Biochemist: What surface does this antibody Fv cover on its target, the copper resistance CopC family protein from Bradyrhizobium? These are the sequences.

Target: MSLRTLLTVAAFAVWPNWAFAHAALVGSSPGSRAVVTHMPDHIDLCFNEPVEVKFSTVQITDEKGTTIPISELKHGADPKCLSATVPPAAAGIYTVKYRVLSQDGHVVKYGFQFTVRERQPVP

Starting Fv: VH: QVQLVQSGAEVKKPGASVKVSCKASGYTITDYNMHWVRQAPGQGLEWMGETLRGGDVPTYNEKFKGKATMTRDTSTSTAYMELSSLRSEDTAVYYCTIELYETNALGYWGQGTLVTVSS VL: DIVMTQTPLSLSVTPGQPASISCRSSQSLLLRKGISLLEWYLQKPGQSPKLLIYKASNRYSGVPDRFSGSGSGTDFTLKISRVEAEDVGVYYCFQNYQPPETFGQGTKLEIK

Co-folded model of the target and the binder:
């Protein structure tokens, strides 16, 4: 009786699966719930991974649900970011809706609001 | 494990309004896209609209703009749909459902809320 | 609006036999190669709908492997290799490609 093998099963670590790369918004300009003094020249959305412009959409609507005409989406210097120019617009609450396609094929849909109002006096 | 528990059946007269609630329970899903789907008696499923996570941003099927108001309270994981100016053709079962992040599909459904509109 | 057309609208199947349901969209649901935003749902009698297939061909967790989805673009098929009594209900295809999202009319599956 000597076939007792001291097989320490070498546990090669199978790394956890949460390393899946799903596109997630990590920053935007304007940010969610931001208050700005004028409509910015651009809407910028940045993700934790590169996103594909041709499979992505961004829409801005005013309080009445009217779509603000923005330029065609493009990357800026960073392939993780989408950018479009935004025309001047009145004070009010605006809704941003977007859809992007992750590298792993996941469709990410999200929305947030920001406010444009008069410049506040400098104290 | 997520469960969606909807408010109970309602009987309403024409012209009234109704507010249906849909509470997520079980382990926390603090942010998710919510959809509403209706089914009139003996009929198929009809998509009514959605609210997106992150801002409670509604998108309505044009057919239900002005009829339905979809909101949610992310702090309580509860979605709401209010139907105004009820008519007999609004009689239906109303479902809330969660779009799963990993599939982009409607993976969790409430039990449905029957709204009956009769004089 | 994207119109989703199912055929047949009703079918009766002997237990153990295959079944096939077609769904056609009025425009392409192809987001990119290998990704069509088409789903299949089963509503059993007296129950809420349940997800079967997402992105045309992926079985949702817990769905038996006798269910399979295929197709791309505008033409899609749900197949059941061996129909069982628990498969009775109404099957819906659904597009999540663009608002308003739309269902097919439904296909009622009955057991002979």
């Amino acid at each position: 009786m000597s076939l007792r093998t001291l097989l320490t099963v070498a546990a090669f670590a199978v790394w956890p699966n949460w390393a899946f790369a799903h596109a997630a918004l990590v920053g935007s300009s304007p940010g969610s719930r931001a208050v700005v003094t004028h409509m910015p020249d651009h809407i910028d959305l940045c993700f934790n991974e590169p996103v594909e412009v041709k499979f992505s959409t961004v829409q801005i609507t005013d309080e009445k649900g009217t779509t603000i005409p923005i330029s065609e989406l493009k990357h800026g210097a960073d392939p993780k970011c989408l950018s479009a120019t935004v025309p001047p617009a009145a004070a009010g609450i605006y809704t941003v809706k977007y859809r992007v396609l992750s590298q792993d094929g996941h469709v990410v849909k999200y929305g947030f609001q920001f406010t444009v109002r008069e410049r506040q006096p400098v104290p | 494990q997520v469960q969606l528990v909807q408010s109970g059946a309602e009987v309403k007269k024409p012209g009234a309004s109704v507010k249906v609630s849909c509470k997520a329970s079980g382990y926390t899903i603090t942010d998710y896209n919510m959809h509403w789907v209706r089914q009139a008696p003996g009929q198929g499923l009809e998509w009514m609209g959605e609210t997106l996570r992150g801002g409670d941003v509604p998108t309505y099927n044009e057919k239900f703009k002005g009829k339905a108001t979809m909101t949610r309270d992310t702090s309580t994981s509860t979605a709401y749909m209010e139907l105004s100016s009820l008519r007999s053709e609004d009689t239906a079962v109303y479902y809330c459902t969660i779009e799963l992040y990993e599939t982009n599909a409607l993976g969790y459904w409430g039990q449905g809320t029957l709204v009956t509109v009769s004089s | 609006d994207i119109v989703m057309t199912q055929t047949p609208l009703s079918l009766s199947v002997t237990p153990g036999q295959p079944a096939s349901i077609s769904c056609r969209s009025s425009q392409s649901l192809l987001l990119r190669k290998g990704i069509s935003l088409l789903e299949w749902y089963l509503q059993k009698p007296g129950q809420s709908p349940k997800l079967l297939i997402y992105k045309a061909s992926n079985r949702y967790s817990g769905v038996p492997d006798r269910f399979s989805g295929s197709g791309s673009g505008t033409d899609f098929t749900l197949k059941i290799s061996r129909v069982e009594a628990e498969d009775v209900g109404v099957y819906y295809c659904f597009q999540n490609y663009q608002p308003p999202e739309t269902f097919g009319q439904g296909t009622k599956l009955e057991i002979k």

Structural biologist: It covers a face of beta strands, including Lys97, Arg99, Leu101, Val107 and Lys109, and adjoining loops carrying Glu52, Phe55 and Gln103. The structures and outcomes are all computed rather than measured, and may be mistaken. Numbering is sequential along each chain; binder residues are marked VH or VL, and unmarked residues are the target's. Each step builds on the reference, the best design so far, and is compared with it.

Biochemist: What does VL R32I do?

Structural biologist: The modelled interface holds level, so the start remains the reference. This CDR-L1 arginine forms a salt bridge with Glu52, hydrogen-bonds to the Gln103 backbone and lies against Phe55 and Leu101. Isoleucine simply rests on Glu52 and Leu101, suggesting that the polar contacts are dispensable.

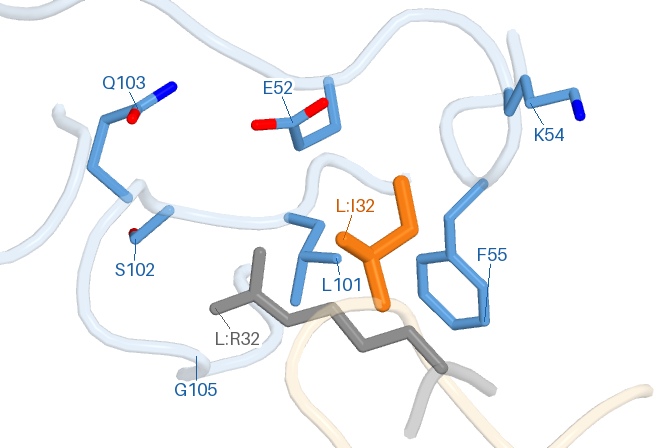
VL R32I, with the old side chain gray, the new one orange, and target residues including Glu52, Phe55 and Leu101 blue. Only one of the repeated predictions is pictured each time, with dashes for its possible hydrogen bonds; the description keeps to bonds found in a majority of the models.

Biochemist: And VL Y97F, in CDR-L3?

Structural biologist: It leaves the modelled interface much the same and is not kept. The backbone hydrogen bond to Arg99 fades to a glancing contact, but the removed hydroxyl has no evident target partner.

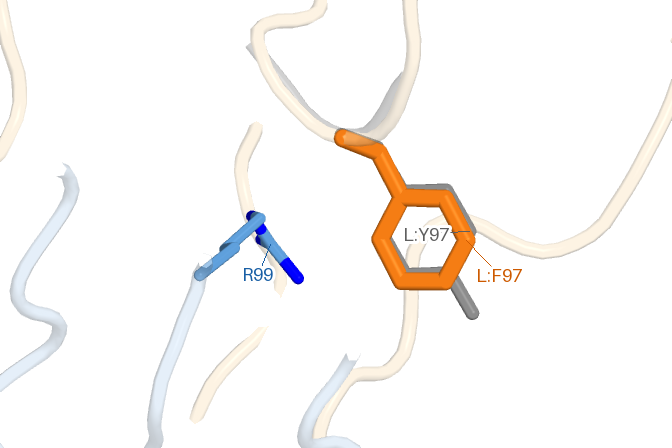
VL Y97F beside target Arg99.

Biochemist: What about VH L52F?

Structural biologist: Again the modelled interface is steady, and the reference stays. In CDR-H2, leucine sits against Lys97, Lys109 and Tyr110. Phenylalanine meets only the last two, so its bulk brings no apparent gain.

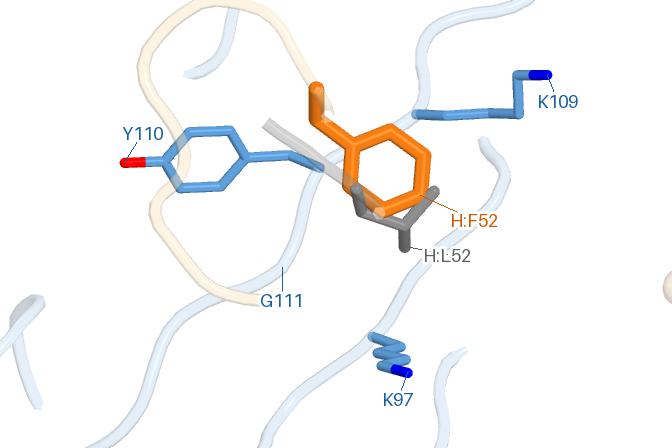
VH L52F with target Lys97, Lys109 and Tyr110.

Biochemist: Suppose VH takes G55N, T59Q, E99W and Y101S together.

Structural biologist: The modelled interface deteriorates, and the set is dropped. In the reference, VH Gly55 grazes Gly111, VH Thr59 hydrogen-bonds to Lys97, VH Glu99 pairs with Lys109, and VH Tyr101 leans on His22 and His106. The variant cannot be placed reliably. Losing the charge pair is a plausible cause, but no substitution can be singled out.

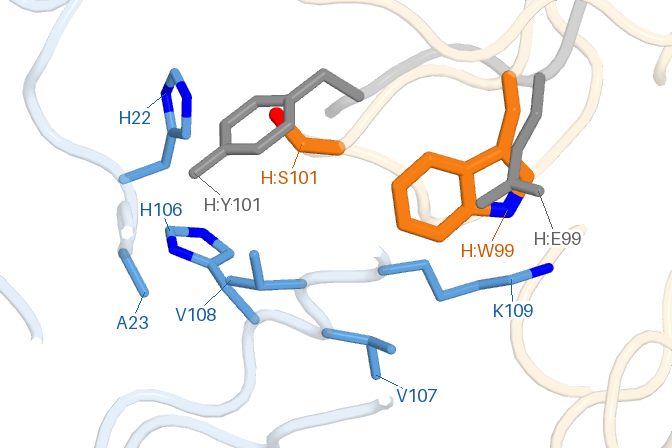
VH Y101S and E99W near target His22, His106 and Lys109.

Biochemist: How does VL N96Y fare?

Structural biologist: The modelled interface deteriorates sharply, so asparagine stays. It lies in CDR-L3, just within reach of Lys109. A large ring might crowd that lysine's surroundings, though the variant's position is too uncertain to tell.

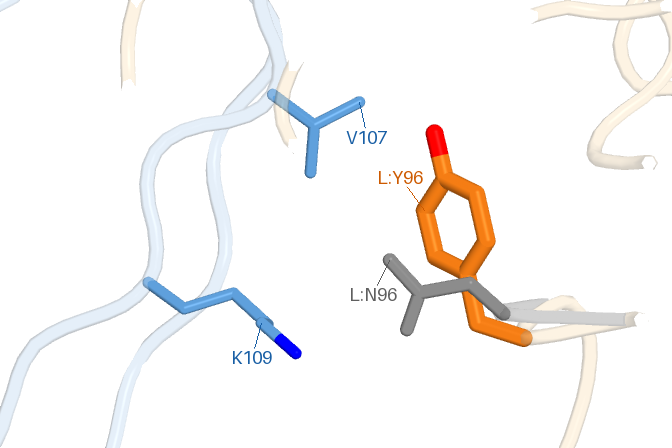
VL N96Y laid onto the earlier design's pose, near target Val107 and Lys109.

Biochemist: What happens with VL R32F?

Structural biologist: There is little change in the modelled interface, and none to the reference. The ring preserves arginine's contacts with Phe55 and Leu101 while surrendering the bonds to Glu52 and Gln103. Nonpolar contact again seems sufficient here.

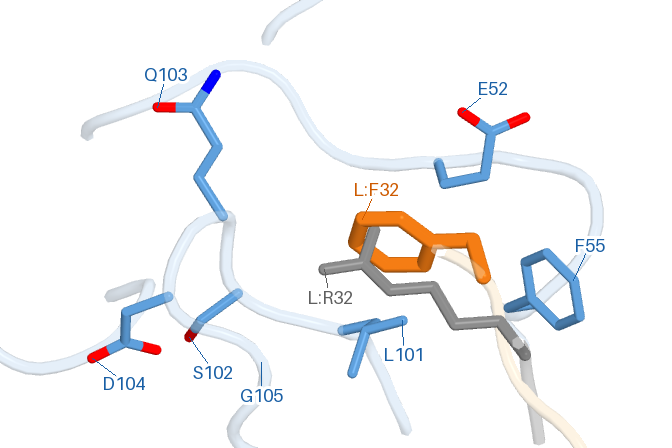
VL R32F with target Glu52, Phe55 and Leu101.

Biochemist: And VH N33L and L52F combined with VL R32I and Y97F?

Structural biologist: The modelled interface improves, and all four enter the reference. In CDR-H1, VH Leu33 trades asparagine's hydrogen bond to the Lys109 backbone for packing against that residue, whose long hydrocarbon stem can suit leucine. VH Phe52 retains Lys97, Lys109 and Tyr110 as neighbours. VL Ile32 rests on Glu52 and Leu101, while VL Phe97 keeps its backbone bond to Arg99 and reaches Phe55.

Nearby, VH Arg53 and VL Lys33 gain hydrogen bonds to the backbones of Gly111 and Gln103, respectively. Three of these substitutions are neutral singly, but VH N33L is not seen alone, so the credit belongs to the combination.

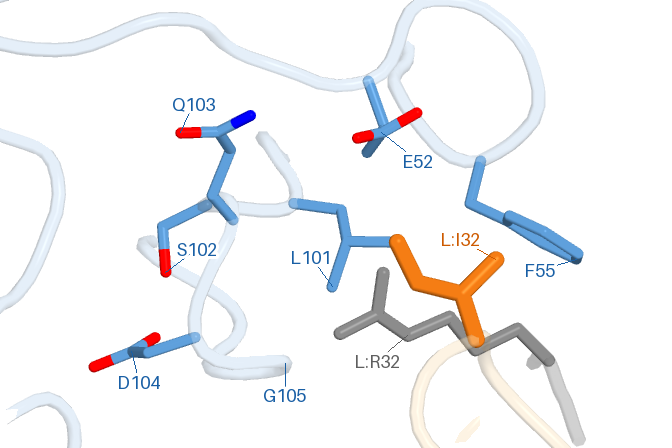
VL R32I among target Glu52, Phe55, Leu101 and Gln103.

Biochemist: What follows from VH N104A?

Structural biologist: A large deterioration of the modelled interface, so it is discarded. This CDR-H3 asparagine hydrogen-bonds to His106 and the Val107 backbone, and nestles against Val107. Alanine's methyl group can make neither bond, and no dependable arrangement emerges.

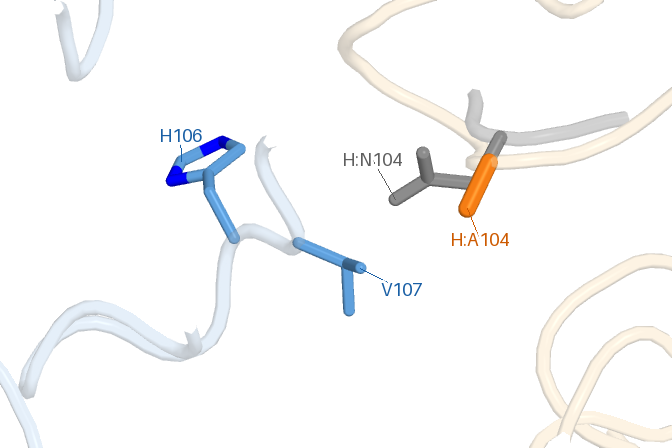
VH N104A beside target His106 and Val107.

Biochemist: And VH N104G?

Structural biologist: Here too the modelled interface deteriorates greatly, and asparagine is retained. Glycine makes no lasting target contact, and new bonds from its loop neighbours to His22 and His106 do not compensate. Both results suggest that the amide anchors the loop to this strand.

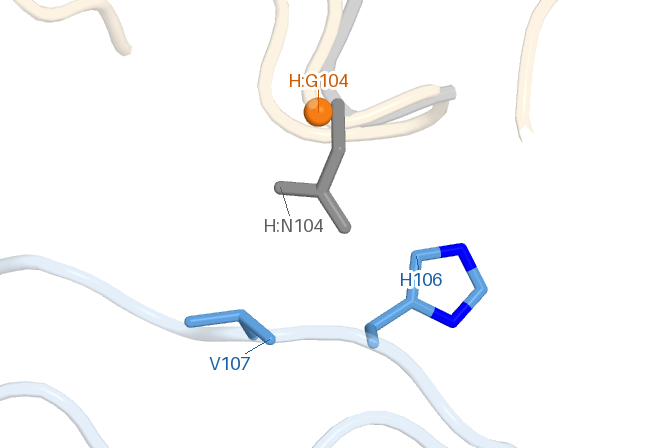
VH N104G beside target His106 and Val107.

Biochemist: How about VL L31F?

Structural biologist: The modelled interface deteriorates, so leucine remains. Both side chains meet Phe55 and Leu101, and phenylalanine adds Val107. The contacts do not explain the loss.

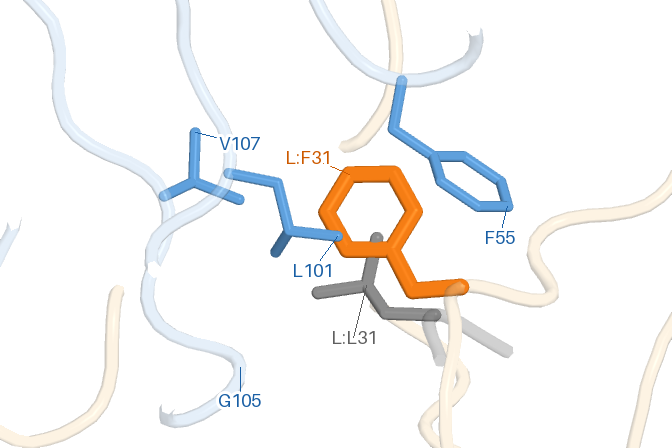
VL L31F with target Phe55, Leu101 and Val107.

Biochemist: What does VL P99G do?

Structural biologist: The modelled interface is essentially unchanged, and the reference stands. This CDR-L3 proline only brushes Arg99, so little is apparently lost when glycine makes no stable contact.

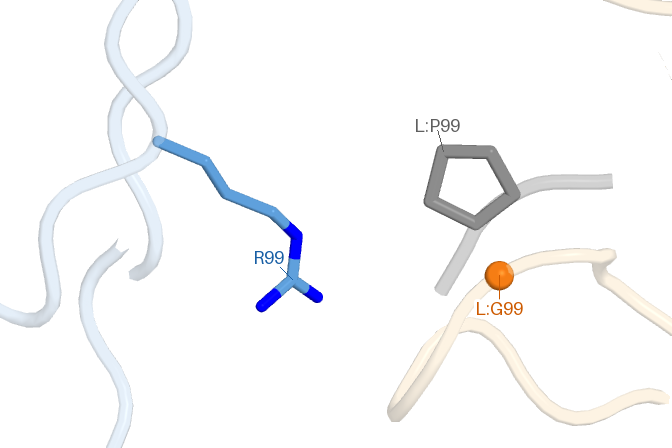
VL P99G near target Arg99.

Biochemist: And VH F52G?

Structural biologist: The modelled interface comes out about even, and phenylalanine is carried on. Glycine gives up the packing against Lys97, Lys109 and Tyr110. Elsewhere two hydrogen bonds vanish, while VH Tyr101 gains one to the Ala23 backbone. That hardly accounts for the tolerance, but the ring appears inessential.

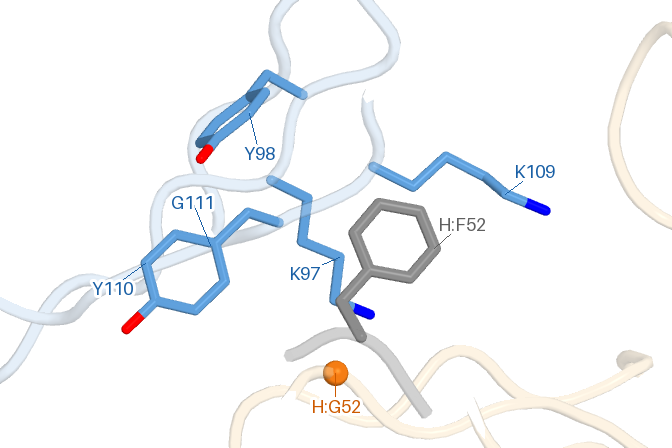
VH F52G with target Lys97, Lys109 and Tyr110.

Biochemist: What of VH E50N, G55R and N104I with VL L31I?

Structural biologist: The modelled interface deteriorates severely, and none is adopted. The set removes VH Glu50's salt bridge to Lys109 and VH Asn104's amide, while altering the residues beside Gly111, Phe55 and Leu101. The polar losses are reasonable suspects, but with four changes and no trustworthy placement, the cause stays open.

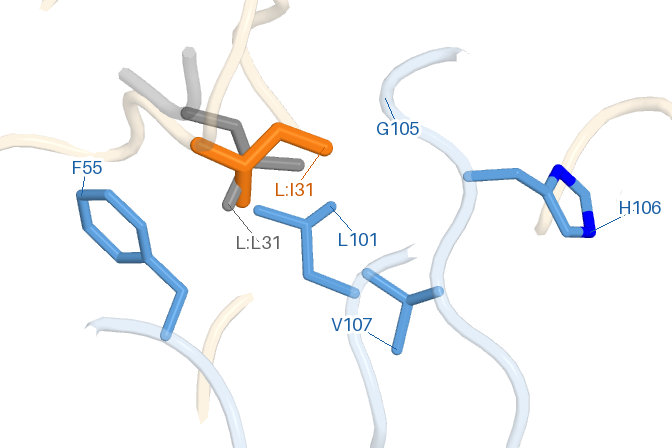
VL L31I laid onto the earlier design's pose, near target Phe55, Leu101 and Val107.

Biochemist: How does VH Y101P turn out?

Structural biologist: It improves the modelled interface and joins the reference. Tyrosine lies against His22 and bonds through its backbone to His106, whereas proline only skims both. Contacts therefore offer no explanation. Proline restricts the backbone and may favor a suitable CDR-H3 shape, but that is conjecture.

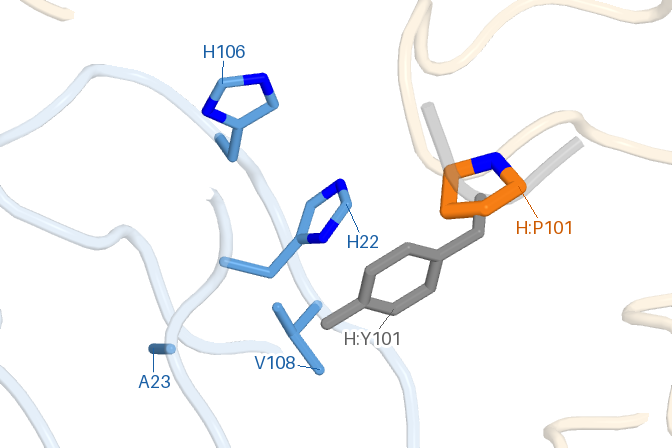
VH Y101P near target His22 and His106.

Biochemist: Suppose VH F52Y, V57L and P58T accompany VL L37V.

Structural biologist: The modelled interface deteriorates markedly, leaving the reference in place. Beforehand, VH Phe52 covers Lys97, Lys109 and Tyr110, VH Val57 meets Thr95, the VH Pro58 backbone bonds to Lys97, and VL Leu37 lightly touches Arg99 and Val107. Afterwards, the binding geometry is unresolved. Three changes in CDR-H2 might disturb its fit, though the VL substitution could also matter.

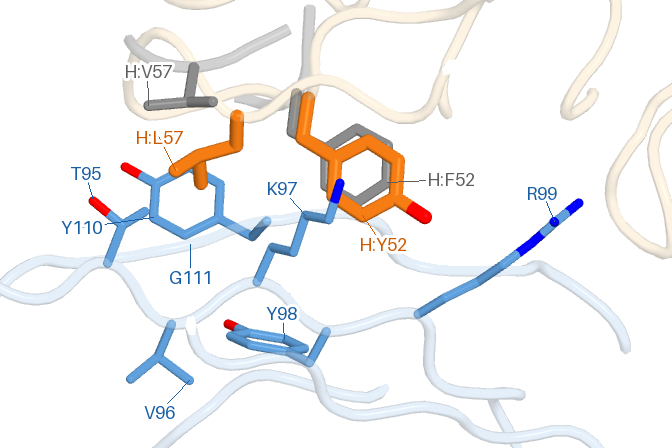
VH F52Y and V57L with target Thr95, Lys97 and Tyr110.

Biochemist: And VH E50R?

Structural biologist: The modelled interface deteriorates steeply, so glutamate stays. Its salt bridge to Lys109 depends on opposite charges. Arginine would probably repel or crowd that lysine, although there is no reliable structure to show it.

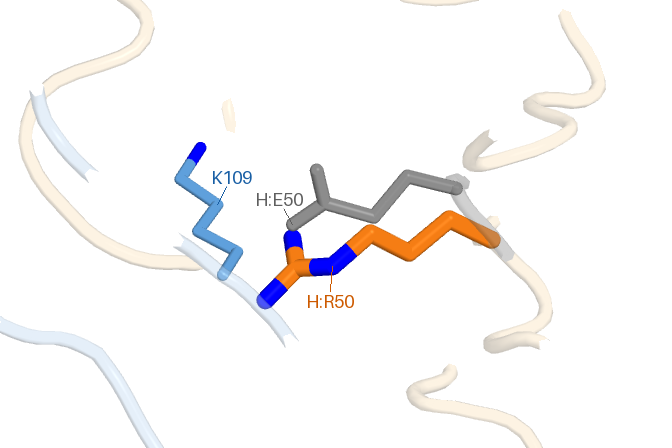
VH E50R beside target Lys109.

Biochemist: What about VH G55A?

Structural biologist: With alanine the modelled interface improves, and this becomes the reference. Glycine scarcely reaches Gly111, whereas alanine settles against Lys97, and the VH Val57 backbone gains a hydrogen bond to that lysine. The methyl group may fill a small gap and steady CDR-H2.

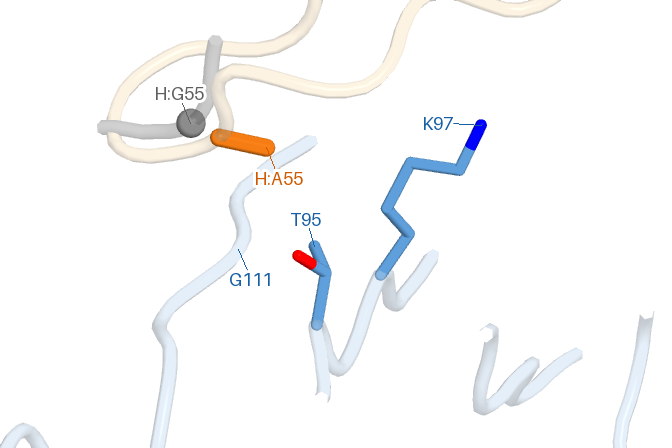
VH G55A with target Thr95, Lys97 and Gly111.

Biochemist: Which design is best overall?

Structural biologist: The one carrying VH N33L, L52F, G55A and Y101P with VL R32I and Y97F. Its modelled interface is greatly improved over the start and is predicted with confidence.

Final Fv: VH: QVQLVQSGAEVKKPGASVKVSCKASGYTITDYLMHWVRQAPGQGLEWMGETFRGADVPTYNEKFKGKATMTRDTSTSTAYMELSSLRSEDTAVYYCTIELPETNALGYWGQGTLVTVSS VL: DIVMTQTPLSLSVTPGQPASISCRSSQSLLLIKGISLLEWYLQKPGQSPKLLIYKASNRYSGVPDRFSGSGSGTDFTLKISRVEAEDVGVYYCFQNFQPPETFGQGTKLEIK

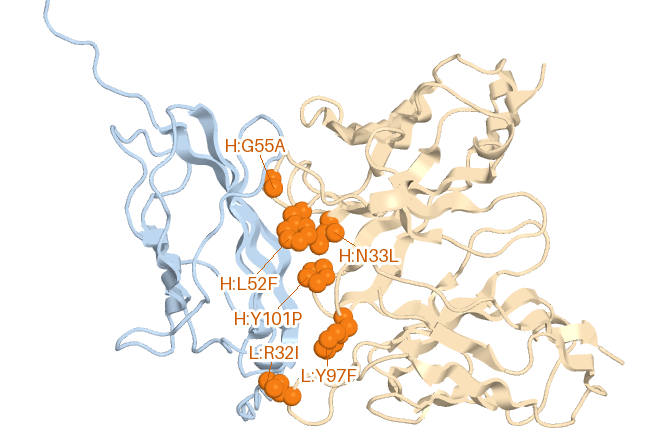
The whole final complex, with the target pale blue, the binder pale orange and side chains that differ from the start as orange spheres.

Biochemist: So what does this target want from a binder?

Structural biologist: The predictions favor surrounding Lys109 with acids at VH 50, VH 99 and VL 101, alongside VH Leu33 and VL Asn96, which hydrogen-bonds to it in the final model. They favor VH Asn104 for bonding to the Val107 backbone. At Lys97, they favor a small alanine at VH 55, with hydrogen bonds from VH Thr59 and the CDR-H2 backbone.

Around Phe55 and Leu101, the preferred design offers nonpolar VL Leu31, VL Ile32 and VL Phe97. Proline is favored over tyrosine at VH 101, while VL 32 and VH 52 tolerate quite different side chains. The predictions argue against a positive charge at VH 50, trimming VH Asn104, or placing a bulky aromatic ring at VL 31 or VL 96.